The target was the UPF0225 protein SAMN05660443_0584 from Gammaproteobacteria.

Target sequence: MVTQPNHFCPCSSNKDYGLCCQPLHEGEAARTPEQLMRSRYTAYVLQLSDYLLATWHPDTRPEQLDLSSSPDWQGLDIVSYSQQGTQGRVHFKAWYQGGKGPECIEEESRFIKQKGRWYYLNGLIR

Starting nanobody (VHH), numbered sequentially along the chain: QVQLVETGGGLVQPGGSLRLSCTASGFPFRLFYMNWVRQAPGKGLEWLSRIKNDGSDTKYADSVKGRFTISRDNAKNTLYLQMNSLQPDDTAVYFCARNAGPFVPSDDDLASWGQGTQVTVSS

Predicted complex (target, then binder):
Amino acid sequence: MVTQPNHFCPCSSNKDYGLCCQPLHEGEAARTPEQLMRSRYTAYVLQLSDYLLATWHPDTRPEQLDLSSSPDWQGLDIVSYSQQGTQGRVHFKAWYQGGKGPECIEEESRFIKQKGRWYYLNGLIR
Amino acid sequence: QVQLVETGGGLVQPGGSLRLSCTASGFPFRLFYMNWVRQAPGKGLEWLSRIKNDGSDTKYADSVKGRFTISRDNAKNTLYLQMNSLQPDDTAVYFCARNAGPFVPSDDDLASWGQGTQVTVSS
Repeated sequence: MVTQPNHFCPCSSNKDYGLCCQPLHEGEAARTPEQLMRSRYTAYVLQLSDYLLATWHPDTRPEQLDLSSSPDWQGLDIVSYSQQGTQGRVHFKAWYQGGKGPECIEEESRFIKQKGRWYYLNGLIR
Repeated sequence: QVQLVETGGGLVQPGGSLRLSCTASGFPFRLFYMNWVRQAPGKGLEWLSRIKNDGSDTKYADSVKGRFTISRDNAKNTLYLQMNSLQPDDTAVYFCARNAGPFVPSDDDLASWGQGTQVTVSS
């Protein structure tokens, strides 16, 4: 009477992690900017800083990320997304527990595809 | 819209103290490293201090170490700089500044700045 079910992916896709973001964390290239964004959000939750830096475009990549004081992430809402050729945009809200209840970081992120792989460029934080 | 508003500057005699405040709005303050920077008349910008997003780690430039203390209150979205033993060469406009992105500790490319507050130390 014991199963260890796969846990749902933190990115709020309602899929098991192993069938959602884990393959990307293990090296598979994202097929779309939205898929990359979901995998990057999940990397923040799981504190995979090397993955975040590797999928960040070199022109905009910070030298380091320090995730040791990350908030309690509570989910991801993808508001909208688009792709035109090698350029993509994703508008999202990432929820976390703030001091007075749920708060979110809201960003319009830009992505570029180079040599078969999507990279995060930058975003406008609201 | 991102806003950083510095207050607490003024005229002080050598050896005196001031406490600067920076009130932040328009972004999730508690997710960002924050900094104090100053610009003396006719000089370039000088980075002074950095504080981790949860307040647990701080770094100081040698020029102010031991005299200045950075702190933050995430419940009030406010950054502070306590300045003791002020000398005439501390005269400058003081700015608070946000790091480029959440969880980014590097101060190589500070992304947002306040209008600044004037500190004048004169005998």

All structures and binding outcomes described here were computed, and none was confirmed by experiment.

The first mutant carried two CDR2 substitutions, K to H at position 52 and D to R at position 54. In the starting design, the initial baseline, K52 formed a salt bridge with target D66 and a hydrogen bond with target S68, while D54 lay against target S69. Predicted affinity decreased sharply, and no reliable binding mode emerged. Loss of the salt bridge was a plausible cause, although the substitutions were not tested separately.

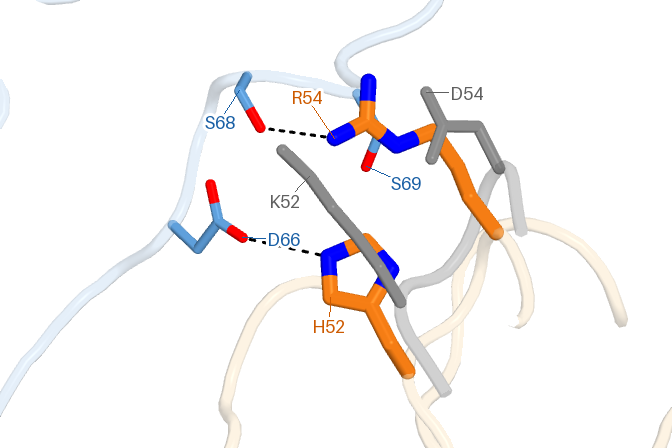
K to H at position 52 and D to R at position 54, with old side chains in gray, new ones in orange, and target D66, S68 and S69 in blue. Each close-up shows one of several predicted models, with close polar atoms joined by dashes; the text goes by what most predictions agree on, which may be fewer bonds.

The next mutant combined P to M at position 28, in CDR1, with D to H at position 54. The original residues touched target I105 and S69, respectively. This pair was computed to be highly unfavorable. The nanobody could not be placed with confidence, so the contacts offered no explanation.

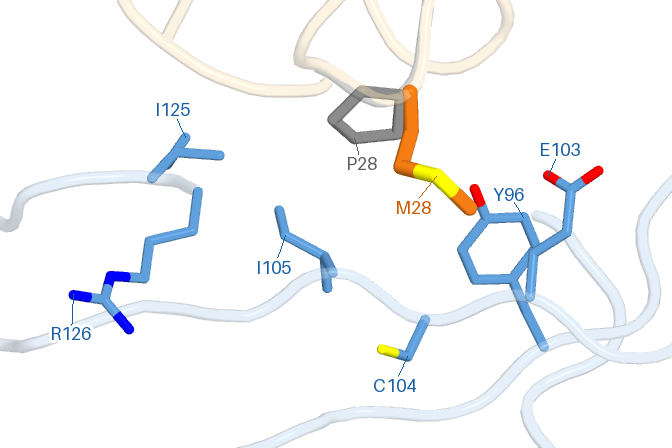
P to M at position 28, superimposed on the earlier design's pose, near target Y96, E103, I105 and I125.

In CDR1, L31 rested against target P71 and Y96. Substitution of L to M at position 31 was inferior by the score. Methionine kept these partners and also reached target W73 and I105, so lost contacts did not account for the result. Its more flexible chain may have been costlier to immobilize.

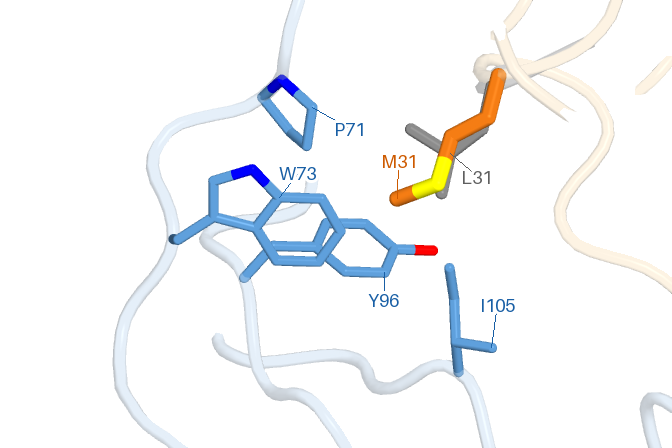
L to M at position 31, with target P71, W73, Y96 and I105.

In CDR3, P to V at position 105 replaced a proline that touched target Q64. The substitution was predicted to stabilize the complex, and this mutant became the baseline. V105 formed a main-chain hydrogen bond with target Q64 and packed along target Q64, L65 and D66. Unlike proline, valine has an amide hydrogen to donate, which probably allowed the two backbones to pair.

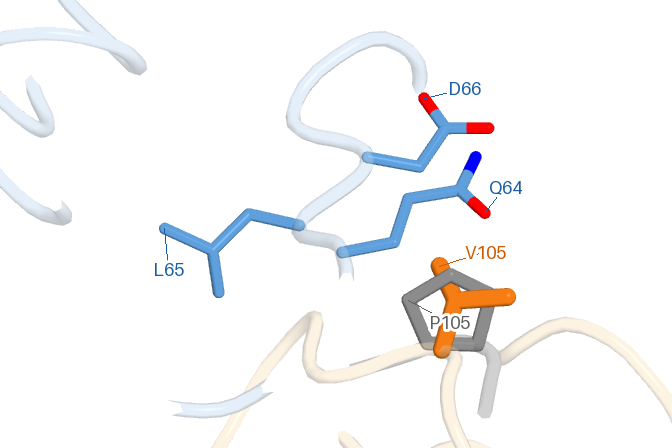
P to V at position 105, beside target Q64, L65 and D66.

L to V at position 31 was then paired with R to V at position 98. L31 contacted target P71 and Y96, whereas R98, in CDR3, only grazed target I125. Predicted affinity decreased. V31 retained target P71 but exchanged Y96 for I105, and V98 made no persistent contact. The shorter side chain at position 31 may have failed to reach the tyrosine, though an effect of position 98 could not be excluded.

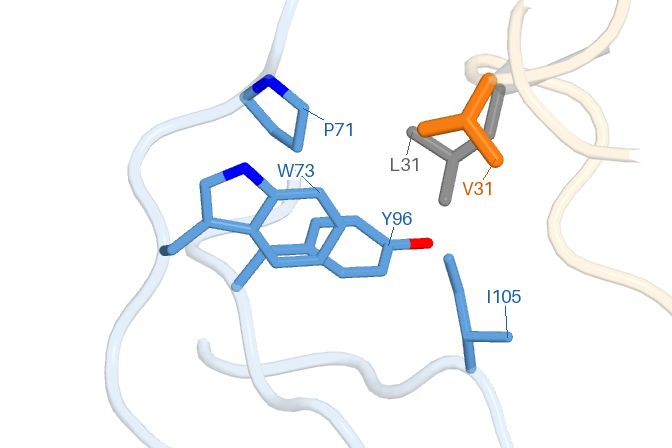
L to V at position 31, with target P71, W73, Y96 and I105.

F to S at position 32 removed a CDR1 ring that lay against target I125. The change was expected to hurt binding. Serine found no lasting partner, and contact with target I105 passed from binder P102 to binder L31. A small polar group was probably a poor replacement for a ring covering an aliphatic side chain.

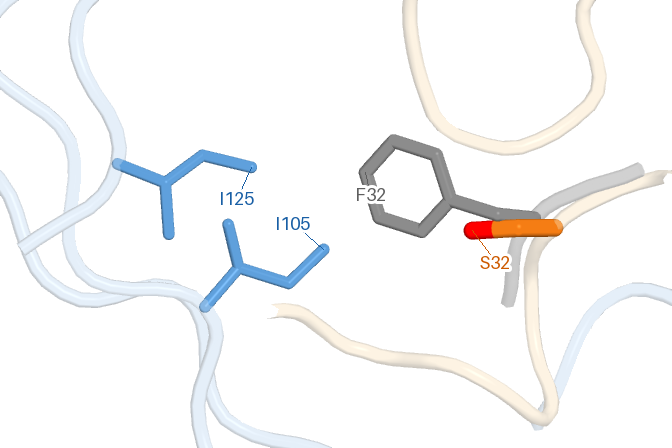
F to S at position 32, with target I105 and I125.

D to K at position 108 reversed a CDR3 charge that sat near the similarly negative target E63. Predicted affinity was essentially unchanged, and the baseline was retained. K108 formed a salt bridge with target E63, but binder N53 lost its hydrogen bond to the backbone of target S69, and binder V105 lost contact with target L65. These changes may have offset one another.

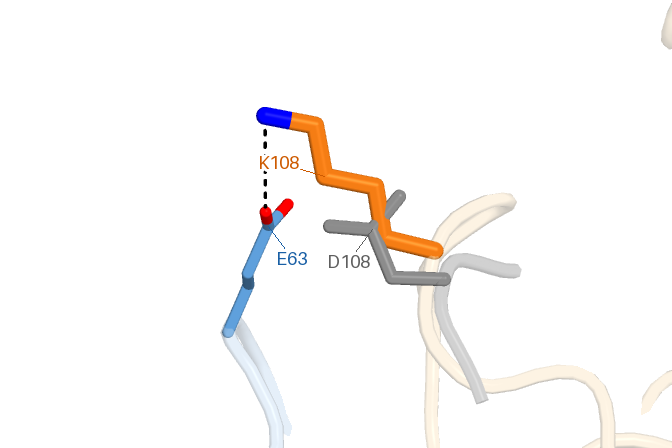
D to K at position 108, beside target E63.

Another mutant introduced G to E at position 26 and P to E at position 28. In the baseline, G26 lightly brushed target I125 and R126, and P28 sat on target I105. The mutant was far inferior by the score. E26 remained peripheral, while E28 left target I105, hydrogen-bonded to target Y96 and approached target E103. Binder L31 picked up target I105, and binder N53 lost its bond to the target S69 backbone. Repulsion from E103 and loss of proline's rigidity could both have contributed.

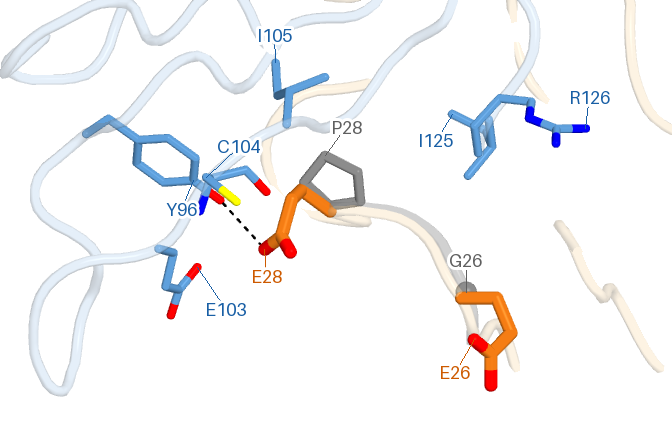
G to E at position 26 and P to E at position 28, with target Y96, E103, I105, I125 and R126.

P to A at position 28 was combined with F to V at position 103. P28 touched target I105, while F103, in CDR3, nestled among target Y44, L67, S70, P71 and W73 and paired its backbone with that of target D66. The combination was predicted to destabilize the complex severely, and it yielded no trustworthy pose. Valine was probably too small for the phenylalanine's pocket, although the proline's removal may also have mattered.

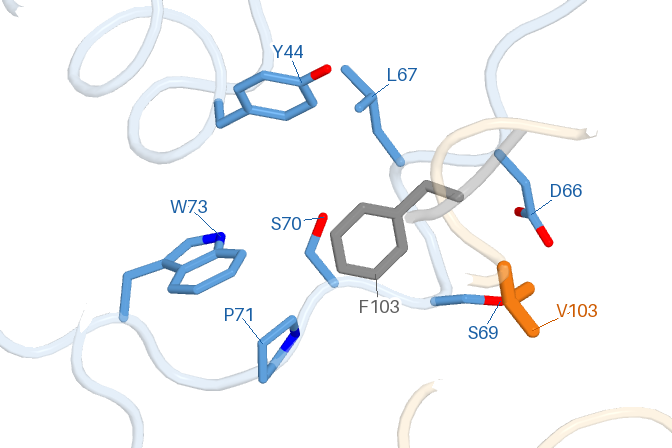
F to V at position 103, with target Y44, D66, L67, S70, P71 and W73.

V to Y at position 105 enlarged the residue that ran along target Q64, L65 and D66 and bonded to the Q64 backbone. It was computed to be unfavorable. Tyrosine touched the same residues and hydrogen-bonded to target Q64, but the bond between the backbones was gone. The bulky ring may have disturbed their alignment.

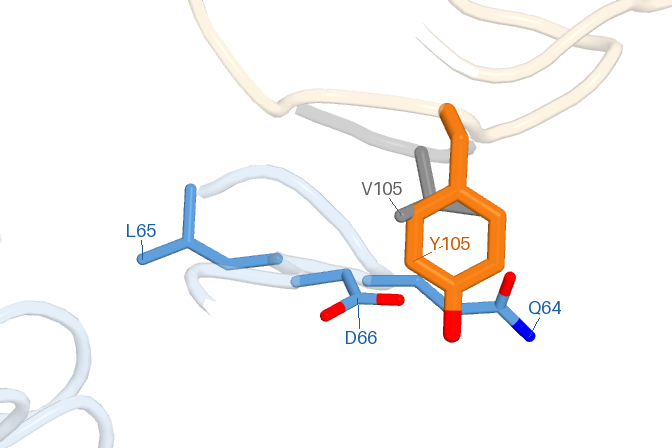
V to Y at position 105, beside target Q64, L65 and D66.

V to T at position 105 replaced the same valine, on the same target loop, with a polar residue of similar shape. Predicted affinity decreased. Threonine preserved the main-chain bond and the contact with target D66, but no longer packed against target Q64 or L65. This suggested that valine's nonpolar surface contributed alongside its backbone.

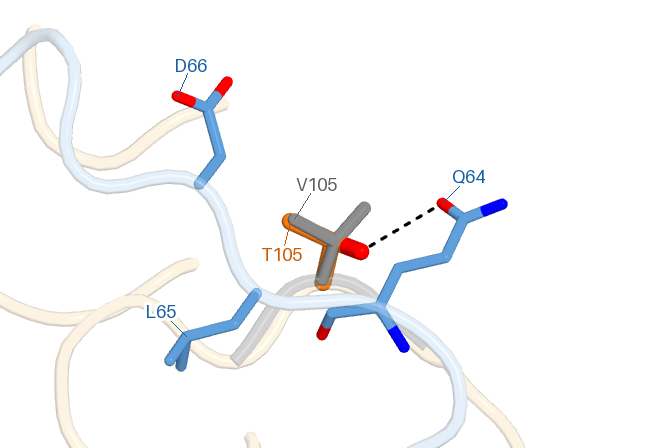
V to T at position 105, beside target Q64, L65 and D66.

F to Y at position 103 added a hydroxyl to the ring surrounded by target Y44, L67, S70, P71 and W73. This substitution was expected to hurt binding greatly. Y103 kept the backbone bond to target D66 but lost target Y44 and W73, and binder N53 lost its bond to the target S69 backbone. The pocket apparently could not accommodate a polar group at the tip of the ring.

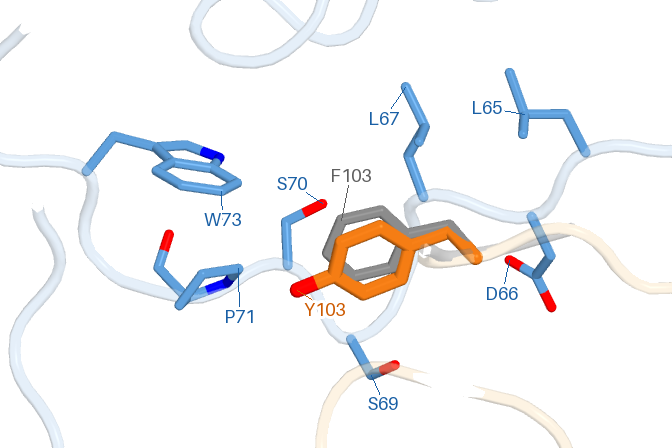
F to Y at position 103, with target D66, L67, S70, P71 and W73.

In CDR1, R to K at position 30 was made together with Y to F at position 33. R30 had only glancing contact with target Y96, Q97, G98 and E103, and Y33 hydrogen-bonded to target D66. The mutant was superior by the score, and both substitutions entered the baseline. K30 formed a salt bridge with target E103, while F33 rested against target D66. The new ion pair may have supplied the gain, but neither substitution was tested alone.

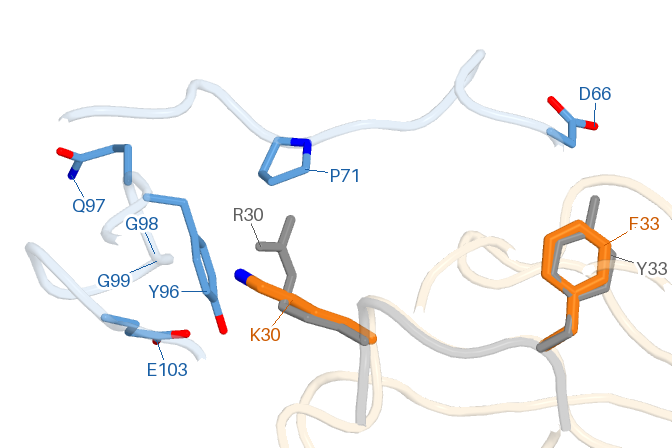
R to K at position 30 and Y to F at position 33, with target D66, Y96, Q97, G98 and E103.

N to P at position 99 and G to E at position 101 altered CDR3 residues that had no stable contact with the target. Predicted affinity increased, and both were carried forward. P99 still made no lasting contact, whereas E101 packed against target W56 and Y120 and hydrogen-bonded to the latter, despite lying near the negative target E107. These interactions may have outweighed the repulsion, or proline may have stiffened the loop; the effects were not separated.

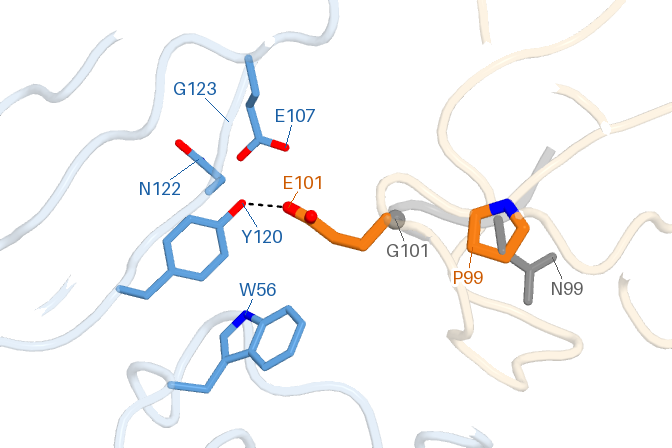
N to P at position 99 and G to E at position 101, with target W56, E107 and Y120.

V to L at position 104 lengthened a CDR3 side chain that touched target P62 and L65. It was predicted to destabilize the complex. Leucine had the same partners, so the contacts left the result unexplained. Valine's branching close to the main chain may have better suited the loop's conformation.

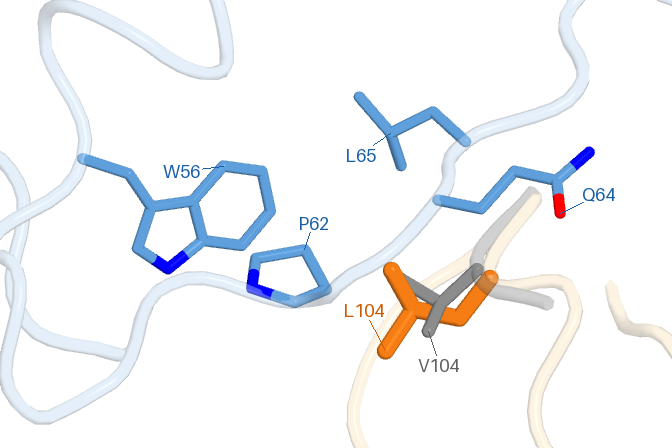
V to L at position 104, with target W56, P62, Q64 and L65.

F to Q at position 103 was combined with V to T at position 105. In this baseline, F103 occupied its pocket beside target Y44 and W73, and V105 lay against target Q64, bonded to its backbone. The pair was computed to be strongly unfavorable. Both residues kept their backbone pairing and added hydrogen bonds, Q103 to target D66 and S70 and T105 to target Q64, but Q103 did not engage target Y44, P71 or W73. Polar bonds apparently could not replace aromatic packing, and threonine had already been unfavorable alone.

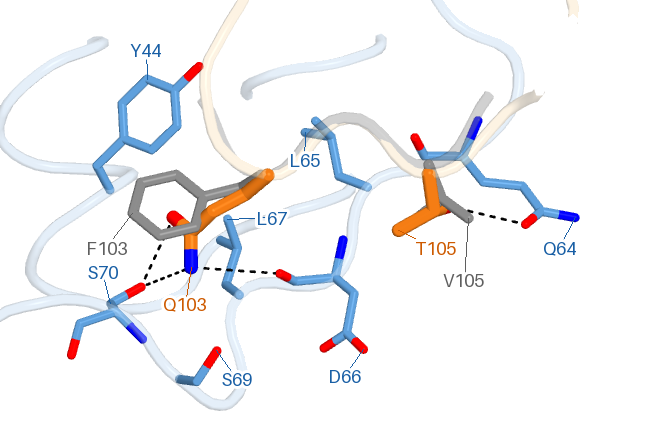
F to Q at position 103 and V to T at position 105, with target Y44, Q64, D66, L67 and S70.

E to S at position 101 accompanied V to L at position 104. E101 engaged target W56 and Y120, and V104 touched target P62 and L65. Predicted affinity decreased steeply. S101 kept target W56 but lost Y120, while L104 added W56 to its partners. Because leucine alone had cost less, the comparison suggested that glutamate's reach to target Y120 mattered.

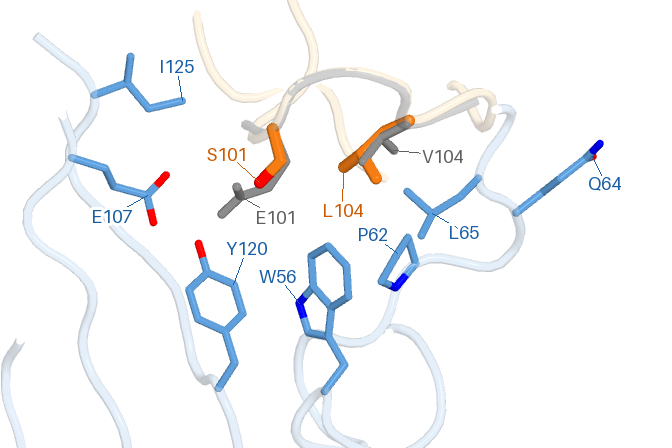
E to S at position 101 and V to L at position 104, with target W56, P62, L65, E107 and Y120.

P to W at position 28 and V to H at position 104 replaced the proline on target I105 and the valine on target P62 and L65. The mutant was far inferior by the score, and its orientation on the target was uncertain. Crowding by either larger ring was possible, but no dependable contacts were available to confirm it.

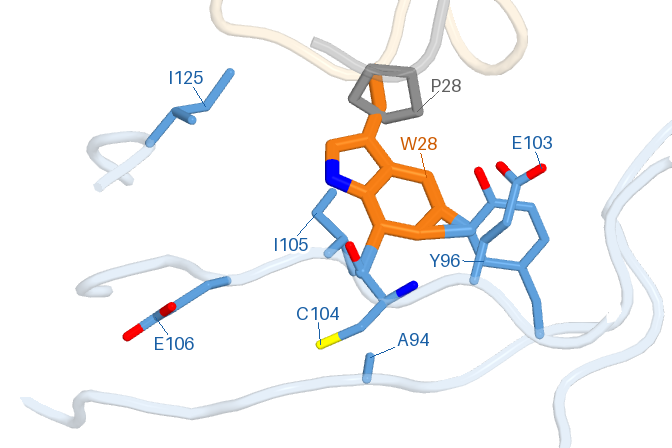
P to W at position 28, with target Y96, E103, I105 and I125.

The best design overall therefore carried K30, F33, P99, E101 and V105, and its predicted interface was confident and far superior to that of the starting nanobody.

Final sequence: QVQLVETGGGLVQPGGSLRLSCTASGFPFKLFFMNWVRQAPGKGLEWLSRIKNDGSDTKYADSVKGRFTISRDNAKNTLYLQMNSLQPDDTAVYFCARPAEPFVVSDDDLASWGQGTQVTVSS

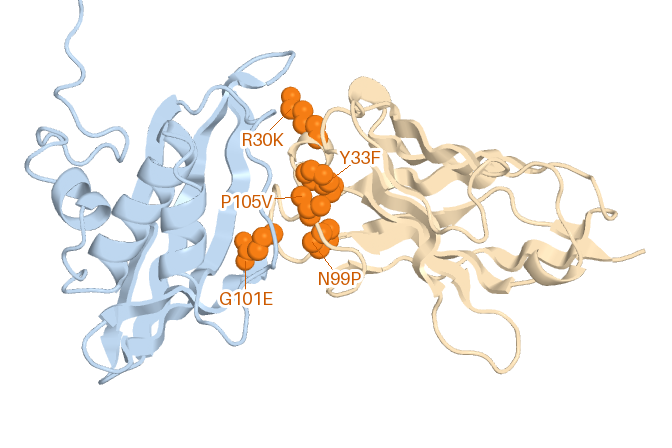
The final complex, with the target in pale blue, the nanobody in pale orange, and side chains that differ from the start as orange spheres.

Taken together, the predictions favored a binder whose CDR3 paired with the backbone of target Q64 and D66 and placed phenylalanine at position 103 among target Y44, L67, S70, P71 and W73. Valine was preferred at binder positions 104 and 105. Glutamate at position 101, introduced with proline at 99, extended the interface to target W56 and Y120. In CDR1, the favored arrangement set nonpolar P28, L31 and F32 against target I105, P71, Y96 and I125, with K30 opposite target E103 and F33 beside target D66. CDR2 retained polar contacts from K52, N53 and D54 to target D66, S68 and S69, although their individual contributions were not isolated.

The predictions disfavored even an added hydroxyl at binder position 103, leucine at 104, proline, tyrosine or threonine at 105, methionine at 31 and serine at 32. Every mutant that replaced binder P28, K52 or D54 fared much worse, though each carried two substitutions. Additional contacts, hydrogen bonds or salt bridges did not reliably raise predicted affinity, particularly when nonpolar packing was given up for them.